The starting design was a 76-residue minibinder, built largely from β-strands, against a kinase from Micromonospora. It had no well-defined place on the kinase, because the predictions could not position it with confidence. Every structure and binding outcome described here was computed, and none came from an experiment.

Target sequence: MGRPTLFLTVGLPCTGKTTAARHIETAHDALRLTKDEWVKALYGPGNPPLAGAVIEGRLIQIGLRALELGTNVVLDFGLWSRDERSALRRASADLGARVELHYFTLTPSEQRRRRDRRQADAPHTTWPMSDGELAGWAAGLDVPTPGELDGSEPLDAPPAGFPTWHAWREHRWPPSAH

Starting binder sequence: GSEFRPLDEVEYGGRRYYAGLTLFRNADGRLFALLVVIPTDDDDPDKARHYFRPFNDDVDDDDLDDFLRDAIAAIR

Backbone model:
Amino acid sequence: MGRPTLFLTVGLPCTGKTTAARHIETAHDALRLTKDEWVKALYGPGNPPLAGAVIEGRLIQIGLRALELGTNVVLDFGLWSRDERSALRRASADLGARVELHYFTLTPSEQRRRRDRRQADAPHTTWPMSDGELAGWAAGLDVPTPGELDGSEPLDAPPAGFPTWHAWREHRWPPSAH
Amino acid sequence: GSEFRPLDEVEYGGRRYYAGLTLFRNADGRLFALLVVIPTDDDDPDKARHYFRPFNDDVDDDDLDDFLRDAIAAIR
Repeated sequence: MGRPTLFLTVGLPCTGKTTAARHIETAHDALRLTKDEWVKALYGPGNPPLAGAVIEGRLIQIGLRALELGTNVVLDFGLWSRDERSALRRASADLGARVELHYFTLTPSEQRRRRDRRQADAPHTTWPMSDGELAGWAAGLDVPTPGELDGSEPLDAPPAGFPTWHAWREHRWPPSAH
Repeated sequence: GSEFRPLDEVEYGGRRYYAGLTLFRNADGRLFALLVVIPTDDDDPDKARHYFRPFNDDVDDDDLDDFLRDAIAAIR
């Protein structure tokens, strides 16, 4: 049995990242963990402010366990932060798994066109998104460097105050109180 | 691949839950079930729980119902 791969889709909403995650799921027989599906299923139209981060944390625990069992995994969250991506690259390496980052970007006009099509085609599985929201989210993205994407850059050290990426990950995505 | 099933609100033991279920196979072909649940009367995101269990190769509706019942009972 070969080494499993952790696939990370990176990008803003409406850039095709979830379509690509579905393709990876079938092409690589992967467990696909698309955060928005889980948040929508568990909280309906509400989308409470902290729900996304908590659900991400639960899905990460599950994805890492699936990797340990030899299953390919796609985390389809967005992963706008370089620290988030570095923490997951560290976690995957600790399990002996490979990591592939798949970055999705479009021109603003193409992104708006896809948002409009997605809302028209699947109104009950997505949230509406304004032009202002799309622009605000772009400002929050740490754009991956070419070296991050192809794996040639050494992994960053954890941020100040965190002795390990594991400690940082538990701070960012706290484990279940259980 | 995997099969994601958002569940409508489910009721067990007189209490209701939001739930999402997925089934997937690992590289050895073994089937696993993943359930994430939260009680509807306490929808704090920190109350979300998950259950990750192997399944038999021939999963049917009764097997899924038993899994859901056991997972929800474990929340108590």

Each round mutated the current lead, the best design up to that point, and was judged against it.

## Round 1: F52->L

F52->L left predicted binding essentially unchanged and was not kept. It traded an aromatic ring on the binder's sixth strand for a smaller aliphatic group, but neither version was placed reliably enough to compare contacts.

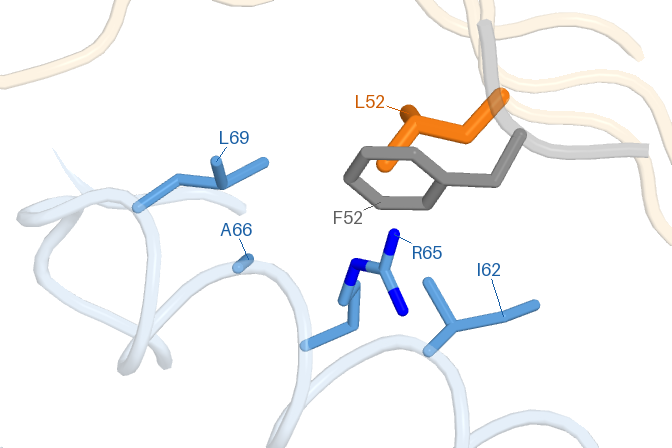
F52->L with target I62, R65, A66 and L69; in the close-ups, the old side chain is gray, the new one orange and target residues blue. Dashes in these pictures mark polar contacts in a single prediction; some don't hold up in repeat predictions, and the text doesn't count them.

## Round 2: R49->P

R49->P was predicted to weaken binding and was dropped. Proline lacks the backbone NH used in strand pairing, so it may have disturbed the sixth strand, though there was no settled pose to check this against.

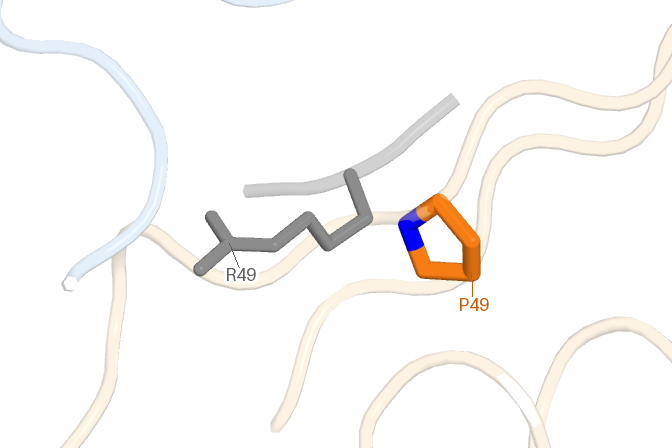
R49->P, with the old binder laid onto the new pose and no target residue near enough to draw.

## Round 3: F24->Y

With F24->Y, predicted affinity fell, and the starting design remained the current lead. The mutation added a hydroxyl to a ring on the fourth strand. Placement was still uncertain, so contacts could not explain the loss.

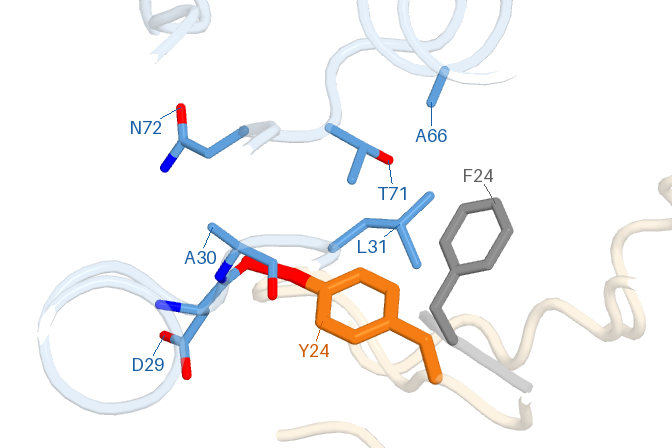
F24->Y among target D29, A30, L31, A66, T71 and N72.

## Round 4: F4->Y + A19->L

F4->Y + A19->L was predicted to be deleterious and was set aside. Both side chains grew, one on the first strand and one in a loop. The pose stayed unresolved, and neither mutation could be blamed individually.

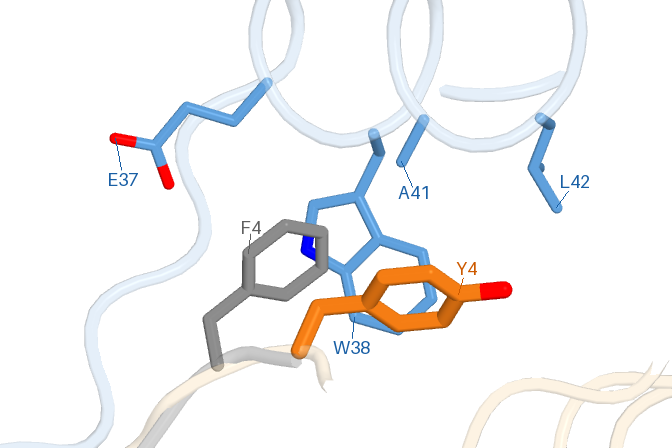
F4->Y beside target E37, W38, A41 and L42.

## Round 5: G20->P

G20->P was predicted to boost binding greatly, and this variant became the current lead. The binder now had a defined pose, with the loop proline resting against target W38, A41 and L42. Glycine is flexible and has no side chain to bury, whereas proline restricts the backbone and offers a nonpolar ring. Both properties probably helped seat the loop on this hydrophobic helix surface.

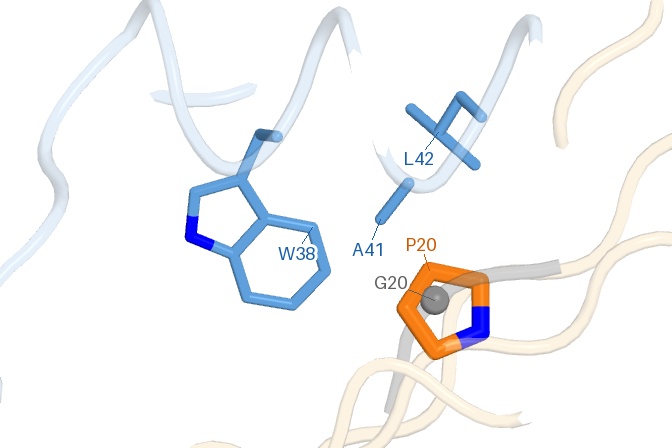
G20->P with target W38, A41 and L42.

## Round 6: T22->Y

Predicted affinity fell sharply with T22->Y, so threonine stayed. Both residues, on the fourth strand, touched target L31, and tyrosine added a hydrogen bond to target W38. Despite new packing on the sixth strand, binder G1 and S2 lost hydrogen bonds to target E25 and R32. The larger ring may have tilted the binder and displaced its N-terminus.

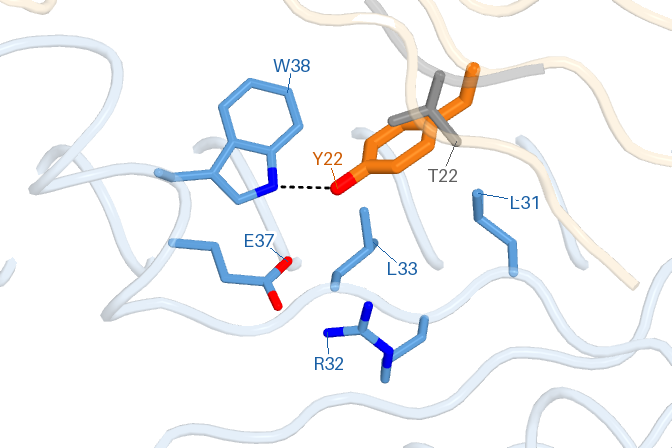
T22->Y near target L31, R32, L33, E37 and W38.

## Round 7: S2->M + F52->L

S2->M + F52->L greatly reduced predicted binding and was discarded. Binder S2 had hydrogen-bonded to target E25 and the R32 backbone, while binder F52 had lain against target I62, R65 and L69. The double mutant could no longer be placed with confidence. The blame could not be divided, since the earlier neutral result for F52->L came from a design with no defined interface to lose.

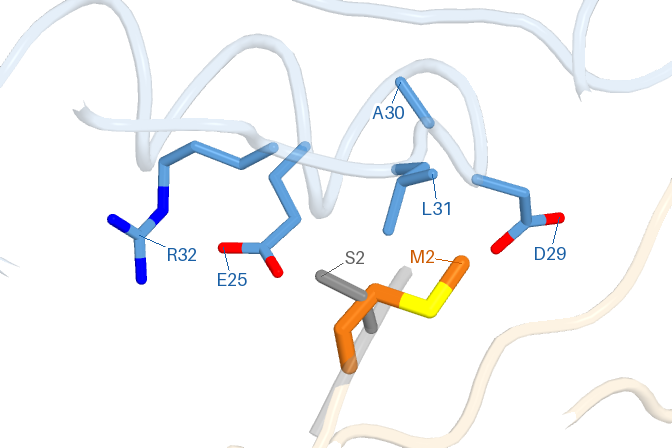
S2->M alongside target E25, D29, A30, L31 and R32.

## Round 8: D46->A

D46->A improved predicted binding and was carried forward. The loop aspartate had made a backbone hydrogen bond to target H178, whereas alanine only grazed target V54, R58 and S176. These contacts did not readily explain the gain. Removing a charged group that is costly to take out of water may have helped the loop settle.

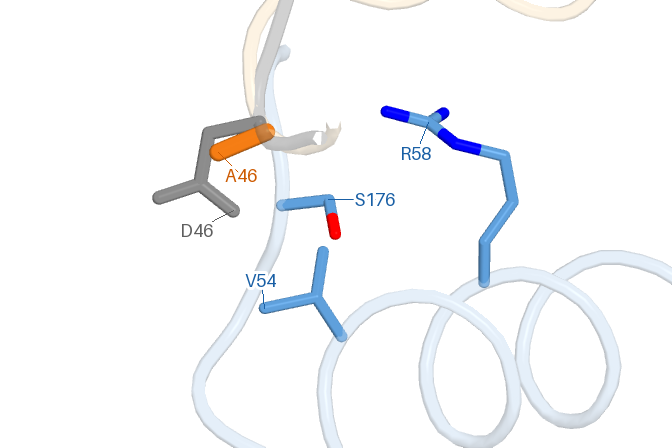
D46->A with target V54, R58 and S176.

## Round 9: Y18->R + V36->I

Predicted affinity rose with Y18->R + V36->I, and both entered the current lead. On the third strand, tyrosine had touched target L42, Y43 and G44; arginine kept only L42 but hydrogen-bonded to its backbone. On the fifth strand, isoleucine retained valine's contacts with target W38 and L42 and also reached I55, R58 and L59. Better filling of this largely hydrophobic site between helices was a plausible cause, although neither mutation was tested alone.

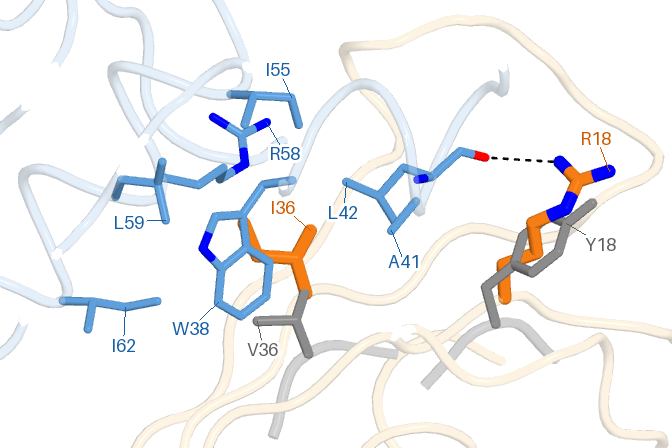
Y18->R + V36->I with target W38, A41, L42, I55, R58, L59 and I62.

## Round 10: A48->I

A48->I was predicted to diminish binding and was not retained. This loop position kept its backbone hydrogen bond to target R58 and gained packing against target Y43, V54 and R58. However, binder I36 lost touch with target I55 and R58, and binder A46 lost a backbone hydrogen bond to that arginine. The new contacts apparently came at the expense of more useful ones.

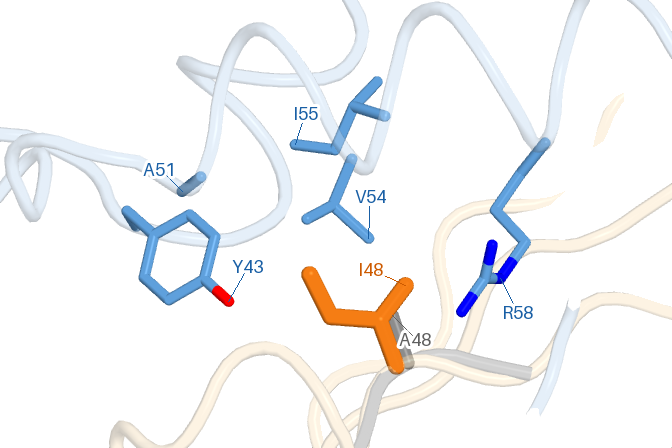
A48->I among target Y43, A51, V54, I55 and R58.

## Round 11: H50->V

H50->V was predicted to be neutral, and histidine stayed. Valine preserved this sixth-strand position's packing against target R58, Q61 and I62 but gave up the hydrogen bond to Q61. Either that bond mattered little or new contacts at the binder's N-terminus offset its loss.

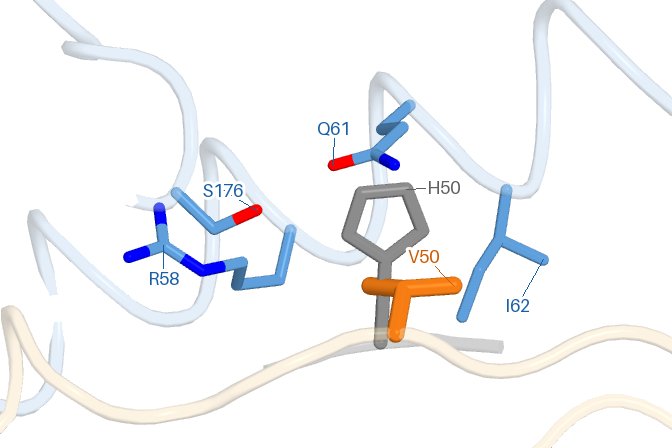
H50->V beside target R58, Q61, I62 and S176.

## Round 12: A48->F

A48->F was predicted to weaken binding severely and was rejected. The ring reached target V54, I55 and R58, and the backbone hydrogen bond survived. As with isoleucine, though, binder I36 lost target I55 and R58, and binder A46 lost its bond to R58. A large, rigid side chain probably wedged the neighboring surfaces apart.

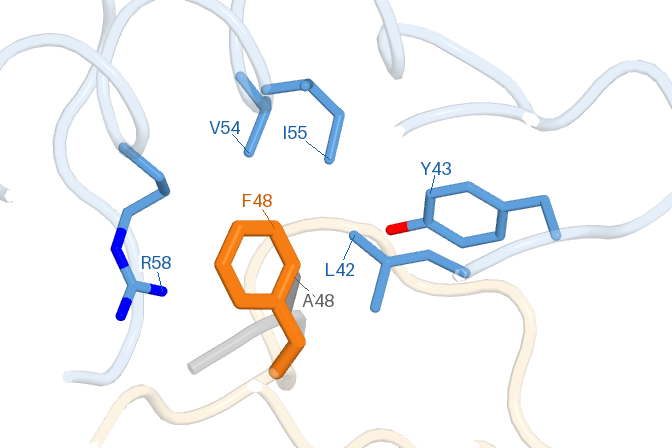
A48->F with target L42, Y43, V54, I55 and R58.

## Round 13: F32->M + R49->Y

Predicted binding was about the same after F32->M + R49->Y, and neither was kept. On the fifth strand, methionine only brushed target L69, against which phenylalanine had rested. On the sixth, tyrosine exchanged arginine's packing and hydrogen bond at target A177 for contact with target S176 and H178. Both positions may have been tolerant, or the effects may have canceled.

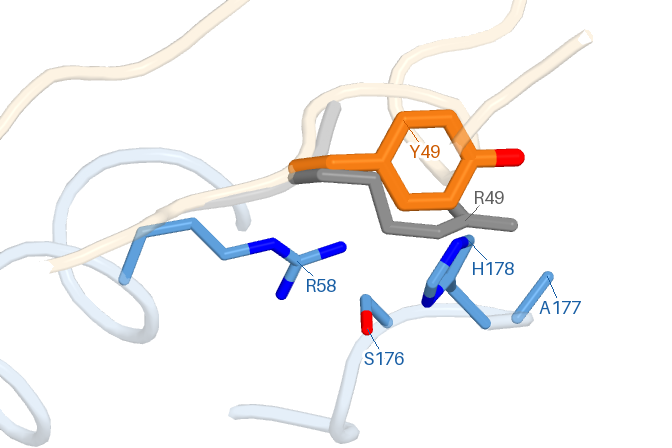
R49->Y near target R58, S176, A177 and H178.

## Round 14: L34->A

L34->A was predicted to strengthen binding and joined the current lead. Leucine, on the fifth strand, had touched target L31, W38 and I62, while alanine reached only I62. Binder F24 and N26 also lost contacts, but binder G1 and S2 regained theirs with target D29, E25 and L31. Leucine may have been too bulky here, so that trimming it let the sheet sit more comfortably.

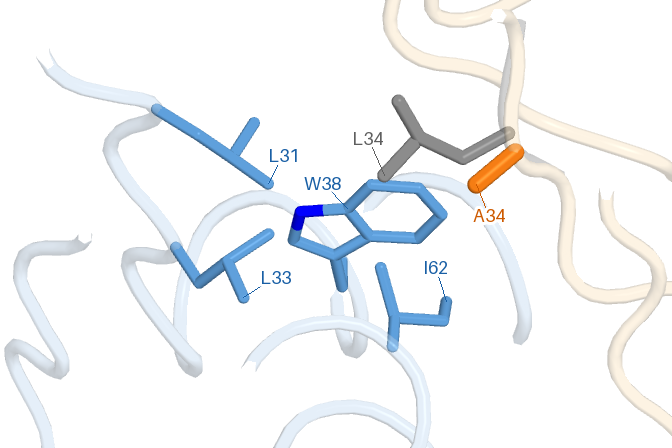
L34->A with target L31, L33, W38 and I62.

## Round 15: F4->L + A48->L

F4->L + A48->L left predicted affinity roughly level, so the current lead stood. Binder L4 touched target E37 and W38, as phenylalanine had. Binder L48 added packing against target L42, Y43, V54 and I55, and kept its backbone bond to target R58 but lost the one to S176. Leucine may have fitted more easily than β-branched isoleucine or rigid phenylalanine, but the second mutation and the changed lead clouded that comparison.

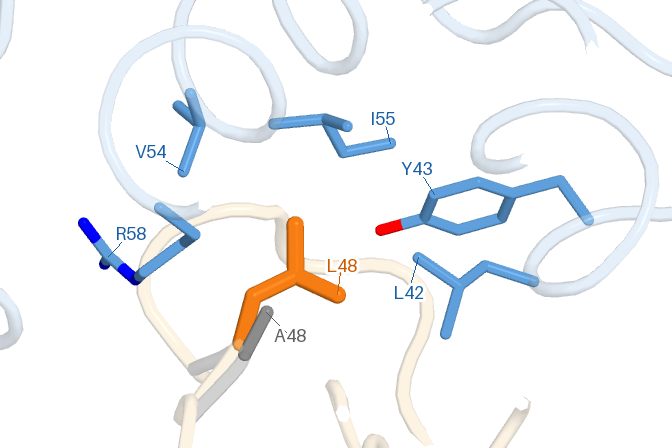
A48->L among target L42, Y43, V54, I55 and R58.

## Round 16: I36->Q

I36->Q reduced predicted binding, and isoleucine was retained. Glutamine still met target W38, L42 and R58 but no longer reached I55, L59 or I62. A polar amide probably suited this hydrophobic site poorly, consistent with isoleucine having contributed to the earlier gain.

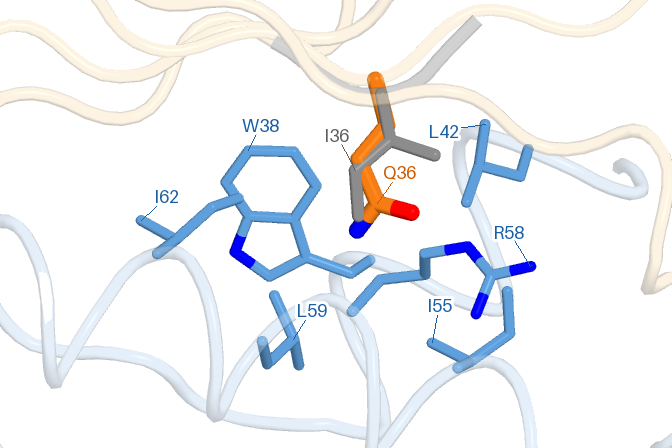
I36->Q with target W38, L42, I55, R58, L59 and I62.

## Round 17: K47->R

K47->R made no appreciable difference to predicted binding and was not adopted. The loop lysine had only skimmed target A177, and arginine found no lasting partner. Binder A46 lost its backbone bond to A177, apparently at little cost.

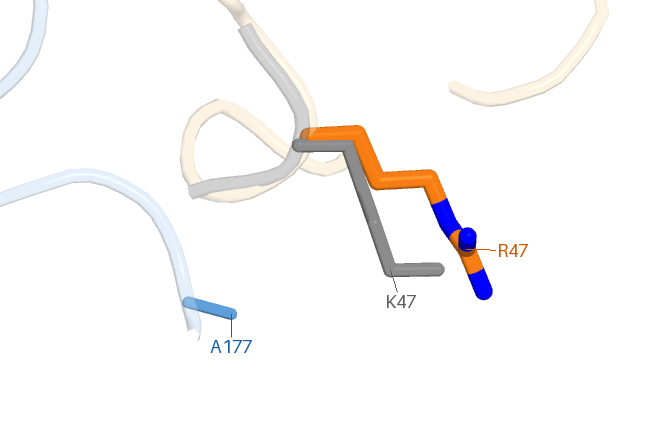
K47->R near target A177.

## Round 18: S2->D

S2->D was predicted to be neutral, leaving serine in place. Aspartate gave up serine's hydrogen bonds to target E25 and R32 and put a negative charge near the acidic E25. New contacts from binder F24 to target A30 and from binder N26 to target T71 may have compensated. Serine's bonds therefore did not appear essential.

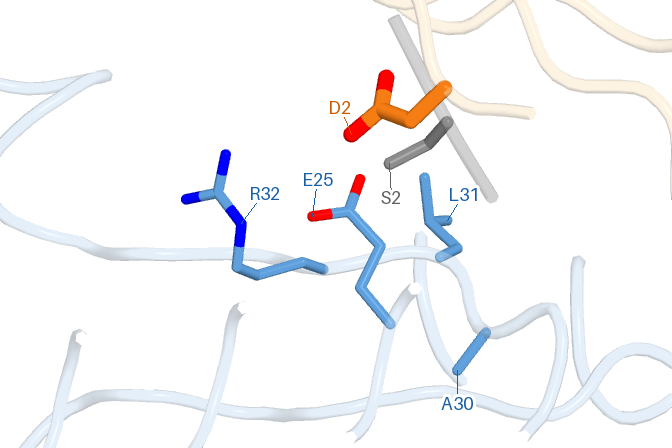
S2->D beside target E25, A30, L31 and R32.

## The best design

The best design was the lead from round 14, carrying Y18->R + G20->P + L34->A + V36->I + D46->A. Its predicted binding was greatly improved over the start, and its interface was modelled with confidence.

Final binder sequence: GSEFRPLDEVEYGGRRYRAPLTLFRNADGRLFAALIVIPTDDDDPAKARHYFRPFNDDVDDDDLDDFLRDAIAAIR

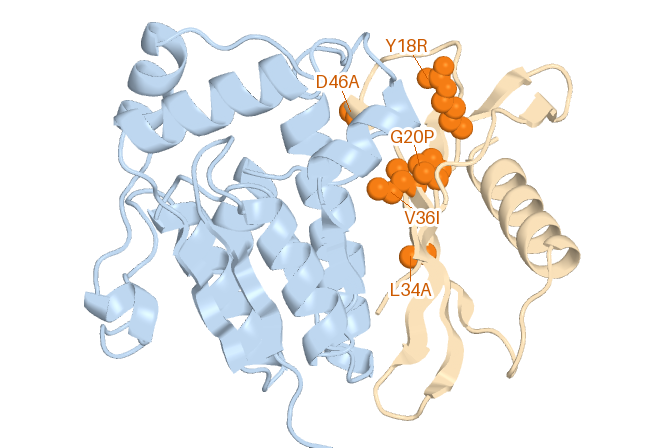
The whole final complex, with the target pale blue, the binder pale orange and side chains that differ from the start as orange spheres.

## What this target wants

The predictions favored a sheet laid across the kinase's hydrophobic helix surfaces. The clearest preferences were proline at binder position 20, against target W38, A41 and L42, and a branched nonpolar isoleucine at 36, spanning from target W38 and L42 to I55, L59 and I62. Alanine was favored at binder 34 and 46 and was never bettered at 48, with the backbones of the latter two hydrogen-bonding to target R58.

Around this core, binder F4 covered target E37 and W38, binder F24 met target L31, A66 and T71, and binder F32 and F52 rested on target L69, though none was shown to need an aromatic ring. Binder R18 bonded to the target L42 backbone, but its separate value was untested. Binder positions 2, 47 and 50 each tolerated a single substitution.

The predictions disfavored glycine at binder position 20, tyrosine at 22, leucine at 34, polar glutamine at 36, and isoleucine or phenylalanine at 48. Overall, they favored filling the site at 36 while keeping nearby side chains compact, and avoiding bulk that gains local contacts by displacing others.